# Side-chain replacements in a minibinder against a cobra DUF4939 protein

The target, a DUF4939 domain-containing protein from Naja naja (possibly just one domain of it): SWGPSKINSEFLTQQKLRADNAQLSQQVALLTAQAAQMQAVWLCRKCLVVVPDKFDGSLAQFPAFLGQCQLYMSLRPEDFPTDRDKVGFLISLLSGSAAHWAMPLLTQPNQLLDNYAEFCHQFKAMFEEPVQTQTASR

The starting design, a 70-residue minibinder: SSSWIQRLQEITLRAIEELARAGGDRDAADRIIDEFREELKKVLSGASGDDESKEKLLEKVYRILKDVAN

The predicted pose of the binder on its target:
């Protein structure tokens, strides 16, 4: 009960704990490397989709701008899970008179920031040219 | 797979710009959309076993082009 047999038992227990810690450390390192590789692949895929140009309020450029935004969101749907994410994205691309139009929406709570369809309706009402039979020829 | 998405964006962005520049000219819009369909065939060439997600994306792309043309 005294002497070498108790010391050996404690020594063997410490060796097992060190081996378990080394194995756990190796497992954590492997999982970390796998996660880093998956993140790199995911970031590389996101770099392939071109961000729309900023919109300054030009009526002539409005259809192209809206189409570019809709295309971007269709190609990266995981980045726009809510209407608020979609509306925020469009607002982040506004400059000039378009940004001034949007500024009250940012400073006052309202449901437009959470309703992409209604935001687009009002956005079109402000910047879309009226429909006419001969607009292109003029 | 990611390369066809980049090519899809490229041909779609070109069509969007051309349709916007056409300003509602229906004959020009029809030609631009026909050219887009021909380029889309090249982007999709070799694709097999299309999944439901690809079809839904293409429906959205065509809807975008029609909205820009109108």
């Amino acid at each position: 009960s005294w002497g070498p047999s108790k010391i050996n038992s404690e020594f063997l227990t410490q060796q097992k704990l060190r081996a378990d810690n080394a194995q756990l450390s190796q497992q954590v390192a492997l999982l970390t490397a796998q996660a880093a590789q998956m993140q790199a692949v995911w970031l590389c895929r996101k770099c392939l989709v071109v961000v729309p140009d900023k919109f300054d309020g030009s009526l002539a450029q409005f259809p192209a701008f809206l189409g570019q935004c809709q295309l971007y969101m269709s190609l990266r749907p995981e980045d726009f899970p809510t209407d608020r994410d979609k509306v925020g994205f469009l607002i982040s691309l506004l400059s000039g008179s378009a940004a001034h139009w949007a500024m009250p929406l940012l400073t006052q709570p309202n449901q437009l920031l959470d309703n992409y369809a209604e935001f687009c309706h009002q956005f079109k009402a402000m910047f879309e040219e009226p429909v006419q039979t001969q607009t292109a020829s003029r | 797979s990611s390369s066809w998405i980049q090519r899809l964006q490229e041909i779609t962005l070109r069509a969007i710009e051309e349709l916007a520049r056409a300003g509602g000219d229906r004959d020009a819009a029809d030609r631009i959309i026909d050219e887009f369909r021909e380029e889309l065939k090249k982007v999709l060439s070799g694709a097999s076993g299309d999944d439901e997600s690809k079809e839904k994306l293409l429906e959205k792309v065509y809807r975008i082009l029609k909205d820009v043309a109108n």

The site lay along a helical stretch of the target, from P63 to L75, together with nearby L48 and the loop residues V49 and V50. Binder helix 1 ran across it, with Q6 and Q9 at the loop end, T12 and L13 on target L71, and I16, E17 and A20 toward target A64 and Q68. Helix 3 lay alongside, contributing L57, K60, I64 and V68.

All structures and binding effects described here were inferred by computation, not observed in experiments. Each variant carried a single replacement in the parent, meaning the best binder so far, and was compared with it. Only an improved variant became the next parent.

## Helices 1 and 3 facing the site

The first variant carried K56R, on helix 3, where the lysine had no lasting contact with the target. Relative to the parent, it was predicted to bind worse. The arginine found no partner either, yet the binder shifted. Its I5 moved onto target R45 and V49 and its Q9 onto L71, while L13 left target L71, A20 left A64, and E17 lost its hydrogen bond to Q68. Local contacts did not explain why so mild a change moved the binder.

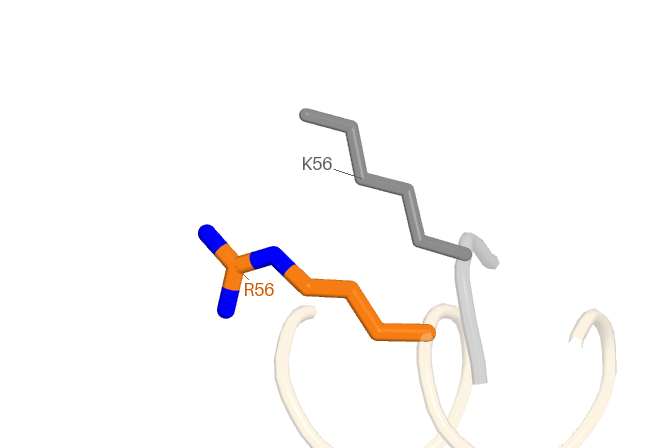
K56R, with no target residue near enough to draw; in the close-ups, the old side chain is gray, the new one orange and target residues blue. The close-ups each come from a single predicted structure, whose polar contacts are dashed; the description keeps to bonds found in a majority of the models.

I16M changed a helix 1 isoleucine that rested on target A64 and G67. According to the prediction, it made the binder much worse at holding the target. The methionine lay on G67 and Q68 instead, and the binder moved, losing the contacts of E17 with target Q68, A20 with A64 and L57 with S74. Alanine and glycine leave a shallow patch on a helix, which compact isoleucine may have fitted better than a long, flexible chain.

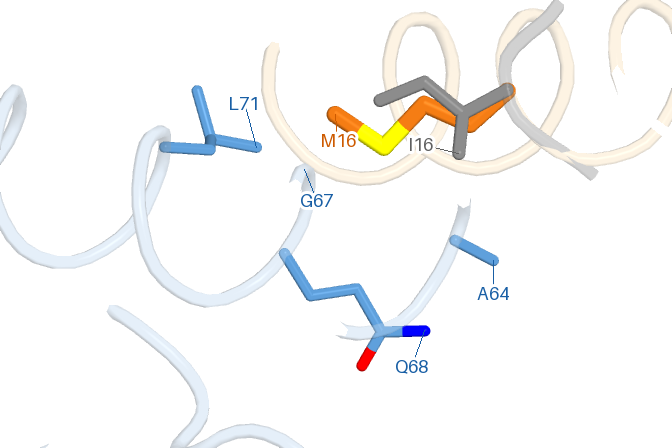
I16M beside target A64, G67, Q68 and L71.

I64Y replaced the helix 3 residue that sat against target G67, Q70 and L71. Following this replacement, the binder was expected to bind far less tightly. The variant could not be placed on the target with confidence, so its contacts were unknown. Because glycine has no side chain, helices can approach closely at G67, and there was plausibly no room for a tyrosine ring.

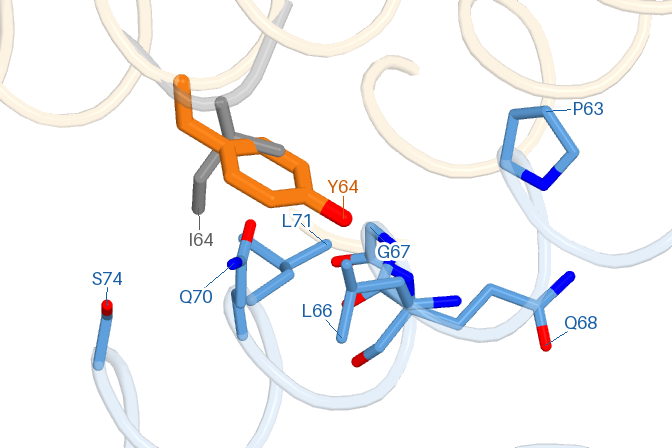
I64Y laid onto the parent's pose, among target residues including G67, Q70 and L71.

## The end of the site near target S74 and L75

K60D reversed the charge of a helix 3 residue that leaned on target S74. Its predicted effect was stronger binding, and this variant became the parent. The aspartate stayed against S74 and added a hydrogen bond to it, although binder V68 eased away from target P63. A carboxylate is a good acceptor for a serine hydroxyl, and the short side chain probably presented it at a suitable distance.

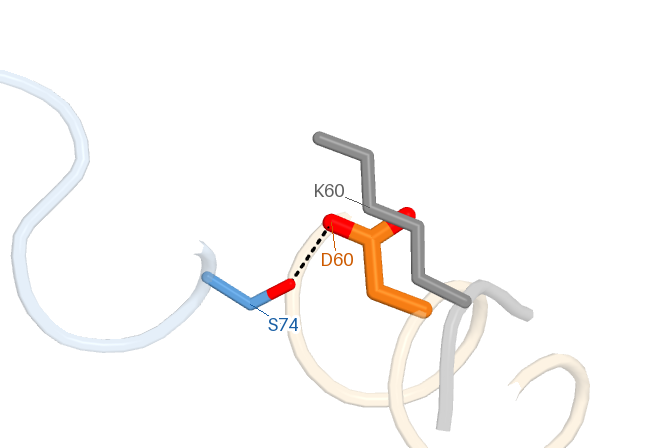
K60D next to target S74.

I5L altered a helix 1 residue that only grazed target R45 and L75. With leucine in place, predicted affinity held about level. The new side chain brushed L75 alone, and binder V68 regained target P63. Binder D60 lost its hold on S74, so that contact was apparently not indispensable, or its loss was offset.

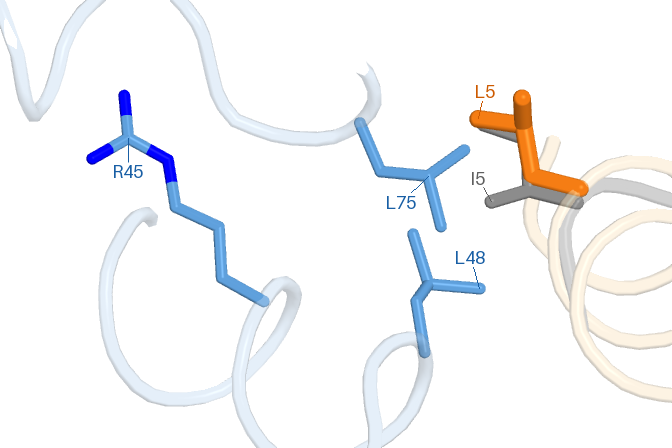
I5L with target R45, L48 and L75.

D60S replaced the aspartate that touched and hydrogen-bonded to target S74. It was a predicted loss for binding, and D60 stayed. Serine can also form hydrogen bonds, but here it scarcely reached S74. Together with K60D, this suggested that polarity alone was not enough, and that the polar group needed the right reach and geometry.

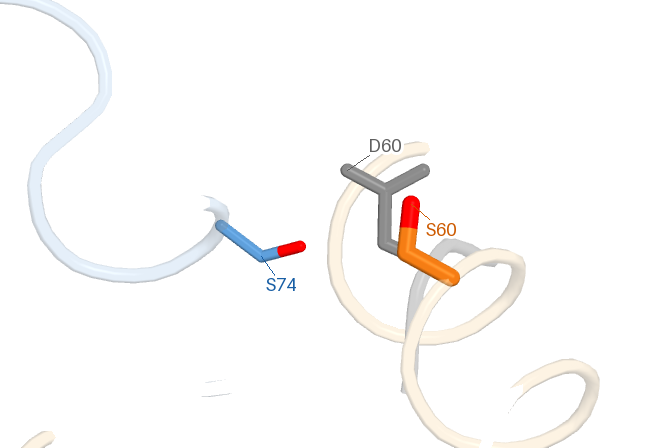
D60S opposite target S74.

## Along the binding face

I16W returned to the helix 1 isoleucine, which in this parent touched target A64, G67 and L71. The variant was predicted to bind far worse than the parent. No reliable binding arrangement emerged. Tryptophan offers plenty of hydrophobic surface, but that helps only where there is space for it, and the shallow patch probably had too little.

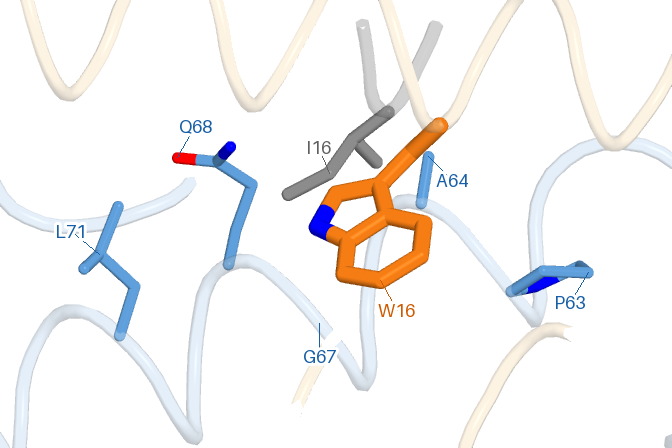
I16W with target P63, A64, G67, Q68 and L71.

V68F changed a helix 3 valine that lightly touched target P63 and G67. According to the prediction, it left the binder much worse at holding the target. The phenylalanine did press against both residues, but the binder shifted. It gained contacts with target V49, V50 and L71, while its L13 came off L71 and its I16 and A20 came off A64. The ring may have acted as a wedge, improving its own contacts at the expense of the overall fit.

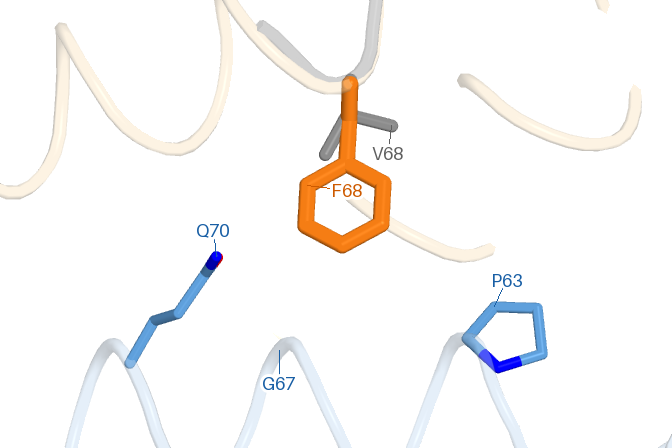
V68F near target P63, G67 and Q70, with the old binder laid onto the new pose.

I16Y put tyrosine in place of the isoleucine lying on target A64, G67 and L71. After this replacement, binding was expected to be far weaker. Again the binder had no trustworthy placement. Methionine, tryptophan and tyrosine all extend farther than isoleucine, so limited room was a reasonable explanation for all three results.

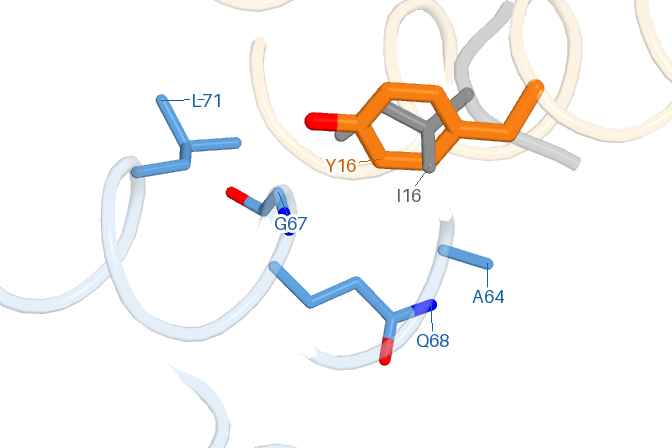
I16Y facing target A64, G67, Q68 and L71.

Q6W replaced a glutamine near the start of helix 1 that lay against target L48. The predicted result was binding neither stronger nor weaker. Tryptophan kept the L48 contact, and binder Q9 gained a hydrogen bond to that residue's backbone. Smaller rearrangements went both ways: binder L13 traded target Q68 for V50, V68 met target P63, and D60 sat less closely on S74. This position was probably open enough to accept a large ring without profiting from it.

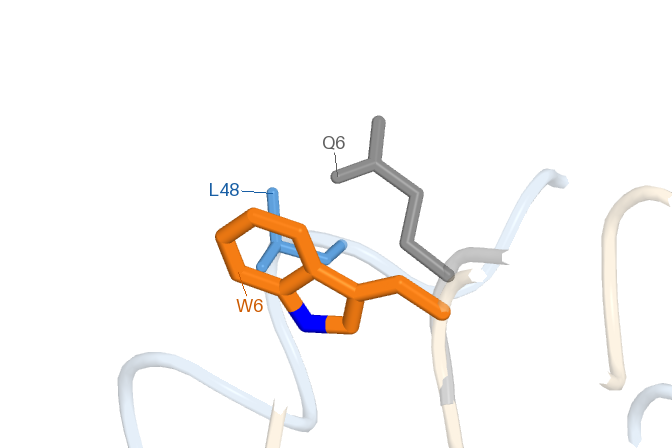
Q6W against target L48.

I64M changed the helix 3 isoleucine seated on target G67, Q70 and L71. With this replacement, computed affinity fell sharply. Methionine reached the same residues, but the binder moved. Its W4 met target W42 and its I5 met L48 and V49, while L13 lost target L71, A20 lost A64, and D60 lost its hydrogen bond to S74. Taken with I64Y, this suggested that isoleucine's compact shape helped set the spacing between the helices.

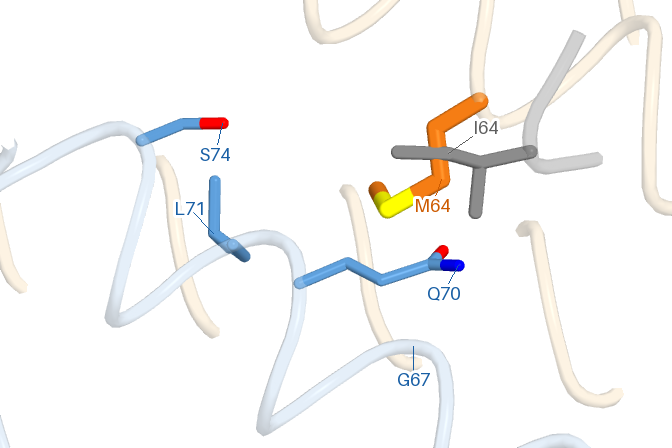
I64M with target G67, Q70, L71 and S74.

L13N put a small polar amide in place of a helix 1 leucine that touched target Q68 and L71. It was a predicted gain for binding, and the variant became the parent. The asparagine made only faint contact with those residues, while binder I16 settled against Q68. A smaller, polar neighbor may have suited the target glutamine and let helix 1 sit more comfortably, but the contacts alone did not establish the cause.

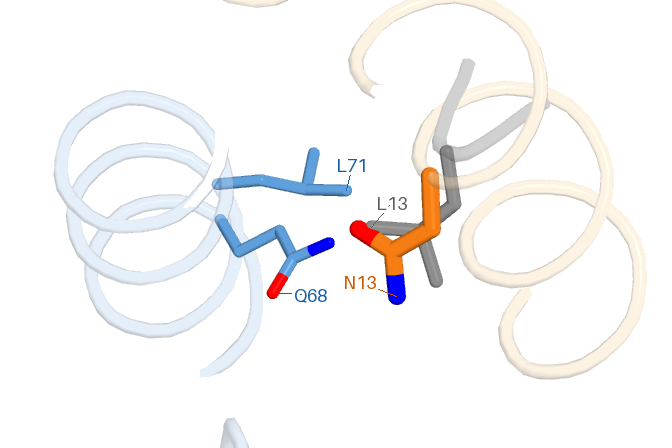
L13N beside target Q68 and L71.

## Helix 2, the loops and the flanking helices

D34A removed a negative charge from helix 2, at a residue with no persistent target contact. Relative to the parent, the variant was predicted to bind about the same. Alanine made no contact either, consistent with a position outside the interface.

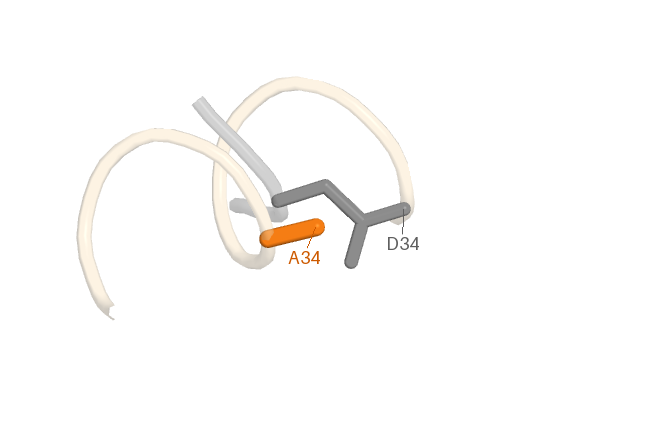
D34A, with no target residue close enough to show.

S3A changed a serine in the binder's opening loop that just brushed target L48. According to the prediction, it left the binder no better or worse at holding the target. The alanine had no stable contact, so that glancing touch had presumably contributed little.

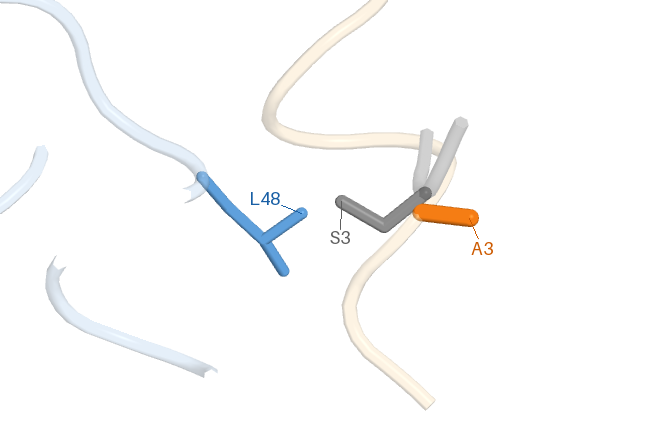
S3A near target L48.

Q9Y replaced a helix 1 glutamine that lay against target V49, V50 and L75 and hydrogen-bonded to the V50 backbone. Following this replacement, the binder was expected to bind less tightly. Tyrosine kept those neighbors and added L71, but lost the backbone bond. Binder N13 gained a hydrogen bond to target Q68, and I16 and V68 gained contacts, while D60 came away from target S74. Loops often expose backbone groups that need partners, and the extra contacts apparently did not repay the bonds lost at V50 and S74.

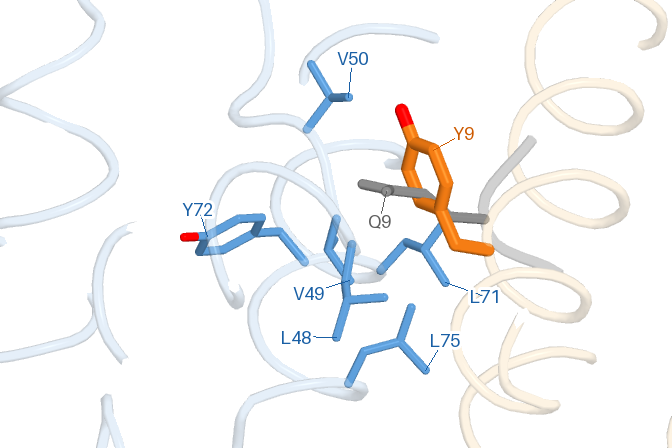
Q9Y among target L48, V49, V50, L71, Y72 and L75.

V68I added a methyl group to the helix 3 valine that skimmed target P63 and G67. The modelled effect on binding was negligible. Isoleucine touched the same residues just as lightly. Set beside V68F, this suggested room for a small increase in size, though not for an aromatic ring.

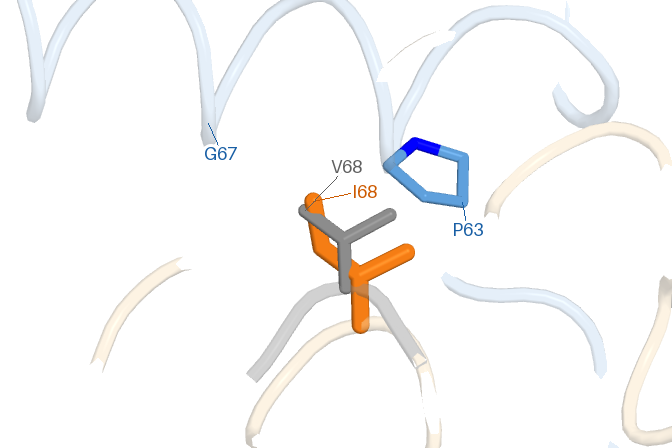
V68I with target P63 and G67.

A69R changed an alanine near the end of helix 3 that had no regular contact with the target. With arginine there, predicted affinity was essentially unchanged. The long, charged side chain found no partner, probably because it pointed toward solvent.

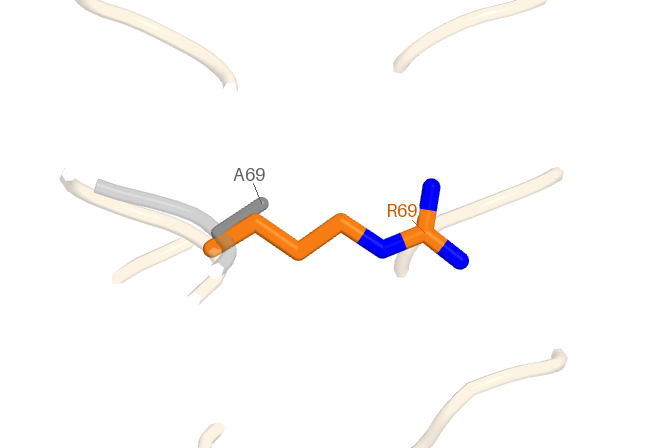
A69R, with no target residue within drawing range.

A20K replaced the helix 1 alanine that sat against target A64. It was a large predicted loss for binding. Lysine formed a hydrogen bond to target Q61 but gave up the A64 contact. Two facing alanines let helices lie close together, and an exposed hydrogen bond from a flexible chain was probably a poor substitute for that fit.

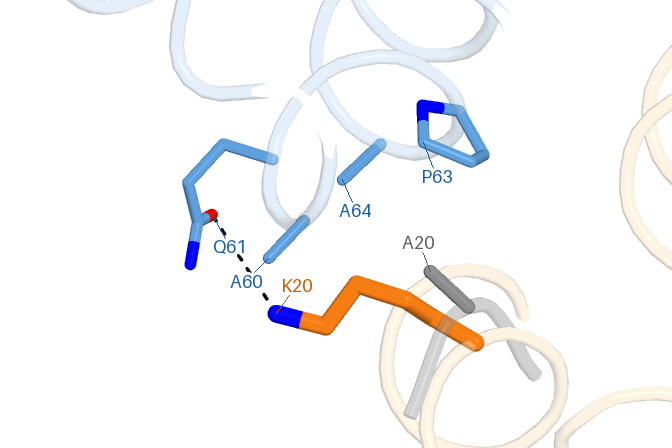
A20K near target A60, Q61, P63 and A64.

D50P placed proline in a binder loop, where the aspartate had no sustained target contact. Relative to the parent, the variant was expected to bind about equally well. Both the proline and binder W4 came to rest on target W42. Proline often stacks well on aromatic rings, but these contacts outside the main site brought no evident benefit, and the parent was kept.

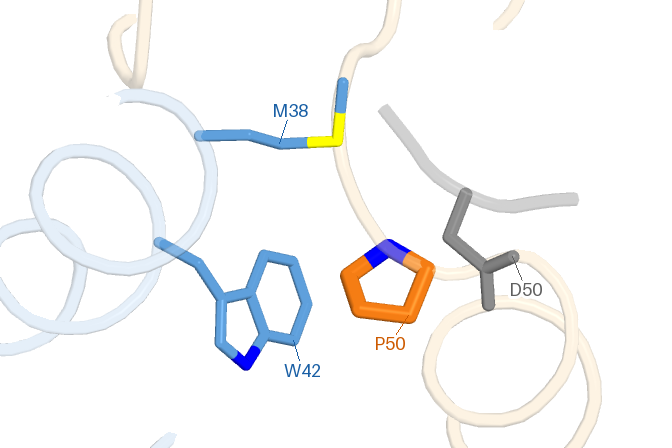
D50P with target M38 and W42.

## The interface as a whole

The best design carried K60D and L13N and was predicted to bind far better than the starting design, with a confidently modelled interface.

Its sequence: SSSWIQRLQEITNRAIEELARAGGDRDAADRIIDEFREELKKVLSGASGDDESKEKLLEDVYRILKDVAN

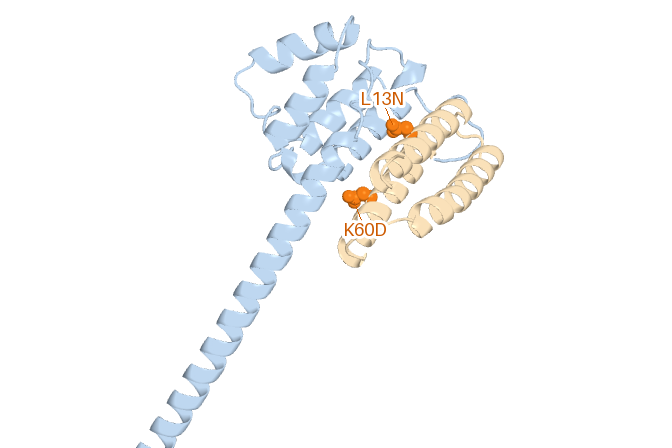
The final complex, with the target pale blue, the binder pale orange and the side chains that differ from the start as orange spheres.

The predictions favored a close fit around target A64, G67 and L71. Binder positions 16 and 64 carried this center and did best with compact, branched isoleucine, while position 20 did best with alanine. Binder T12 on target L71 and L57 on S74 and L75 completed the packing, though neither was varied.

Around that center, the predictions favored well-placed polar groups: glutamine at binder position 9 for the target V50 backbone, aspartate at 60 for target S74, and asparagine rather than leucine at 13. Binder E17, also never varied, hydrogen-bonded to target Q68. Positions 3, 5, 6, 34, 50 and 69 tolerated the replacements tried, and position 68 accepted valine or isoleucine.

The changes to avoid, by these predictions, were methionine or aromatic rings at binder positions 16 and 64, lysine at 20, phenylalanine at 68, tyrosine at 9, shortening D60 to serine and, for unclear reasons, arginine at 56. New contacts were not worth gaining if they cost the close fit between the helices.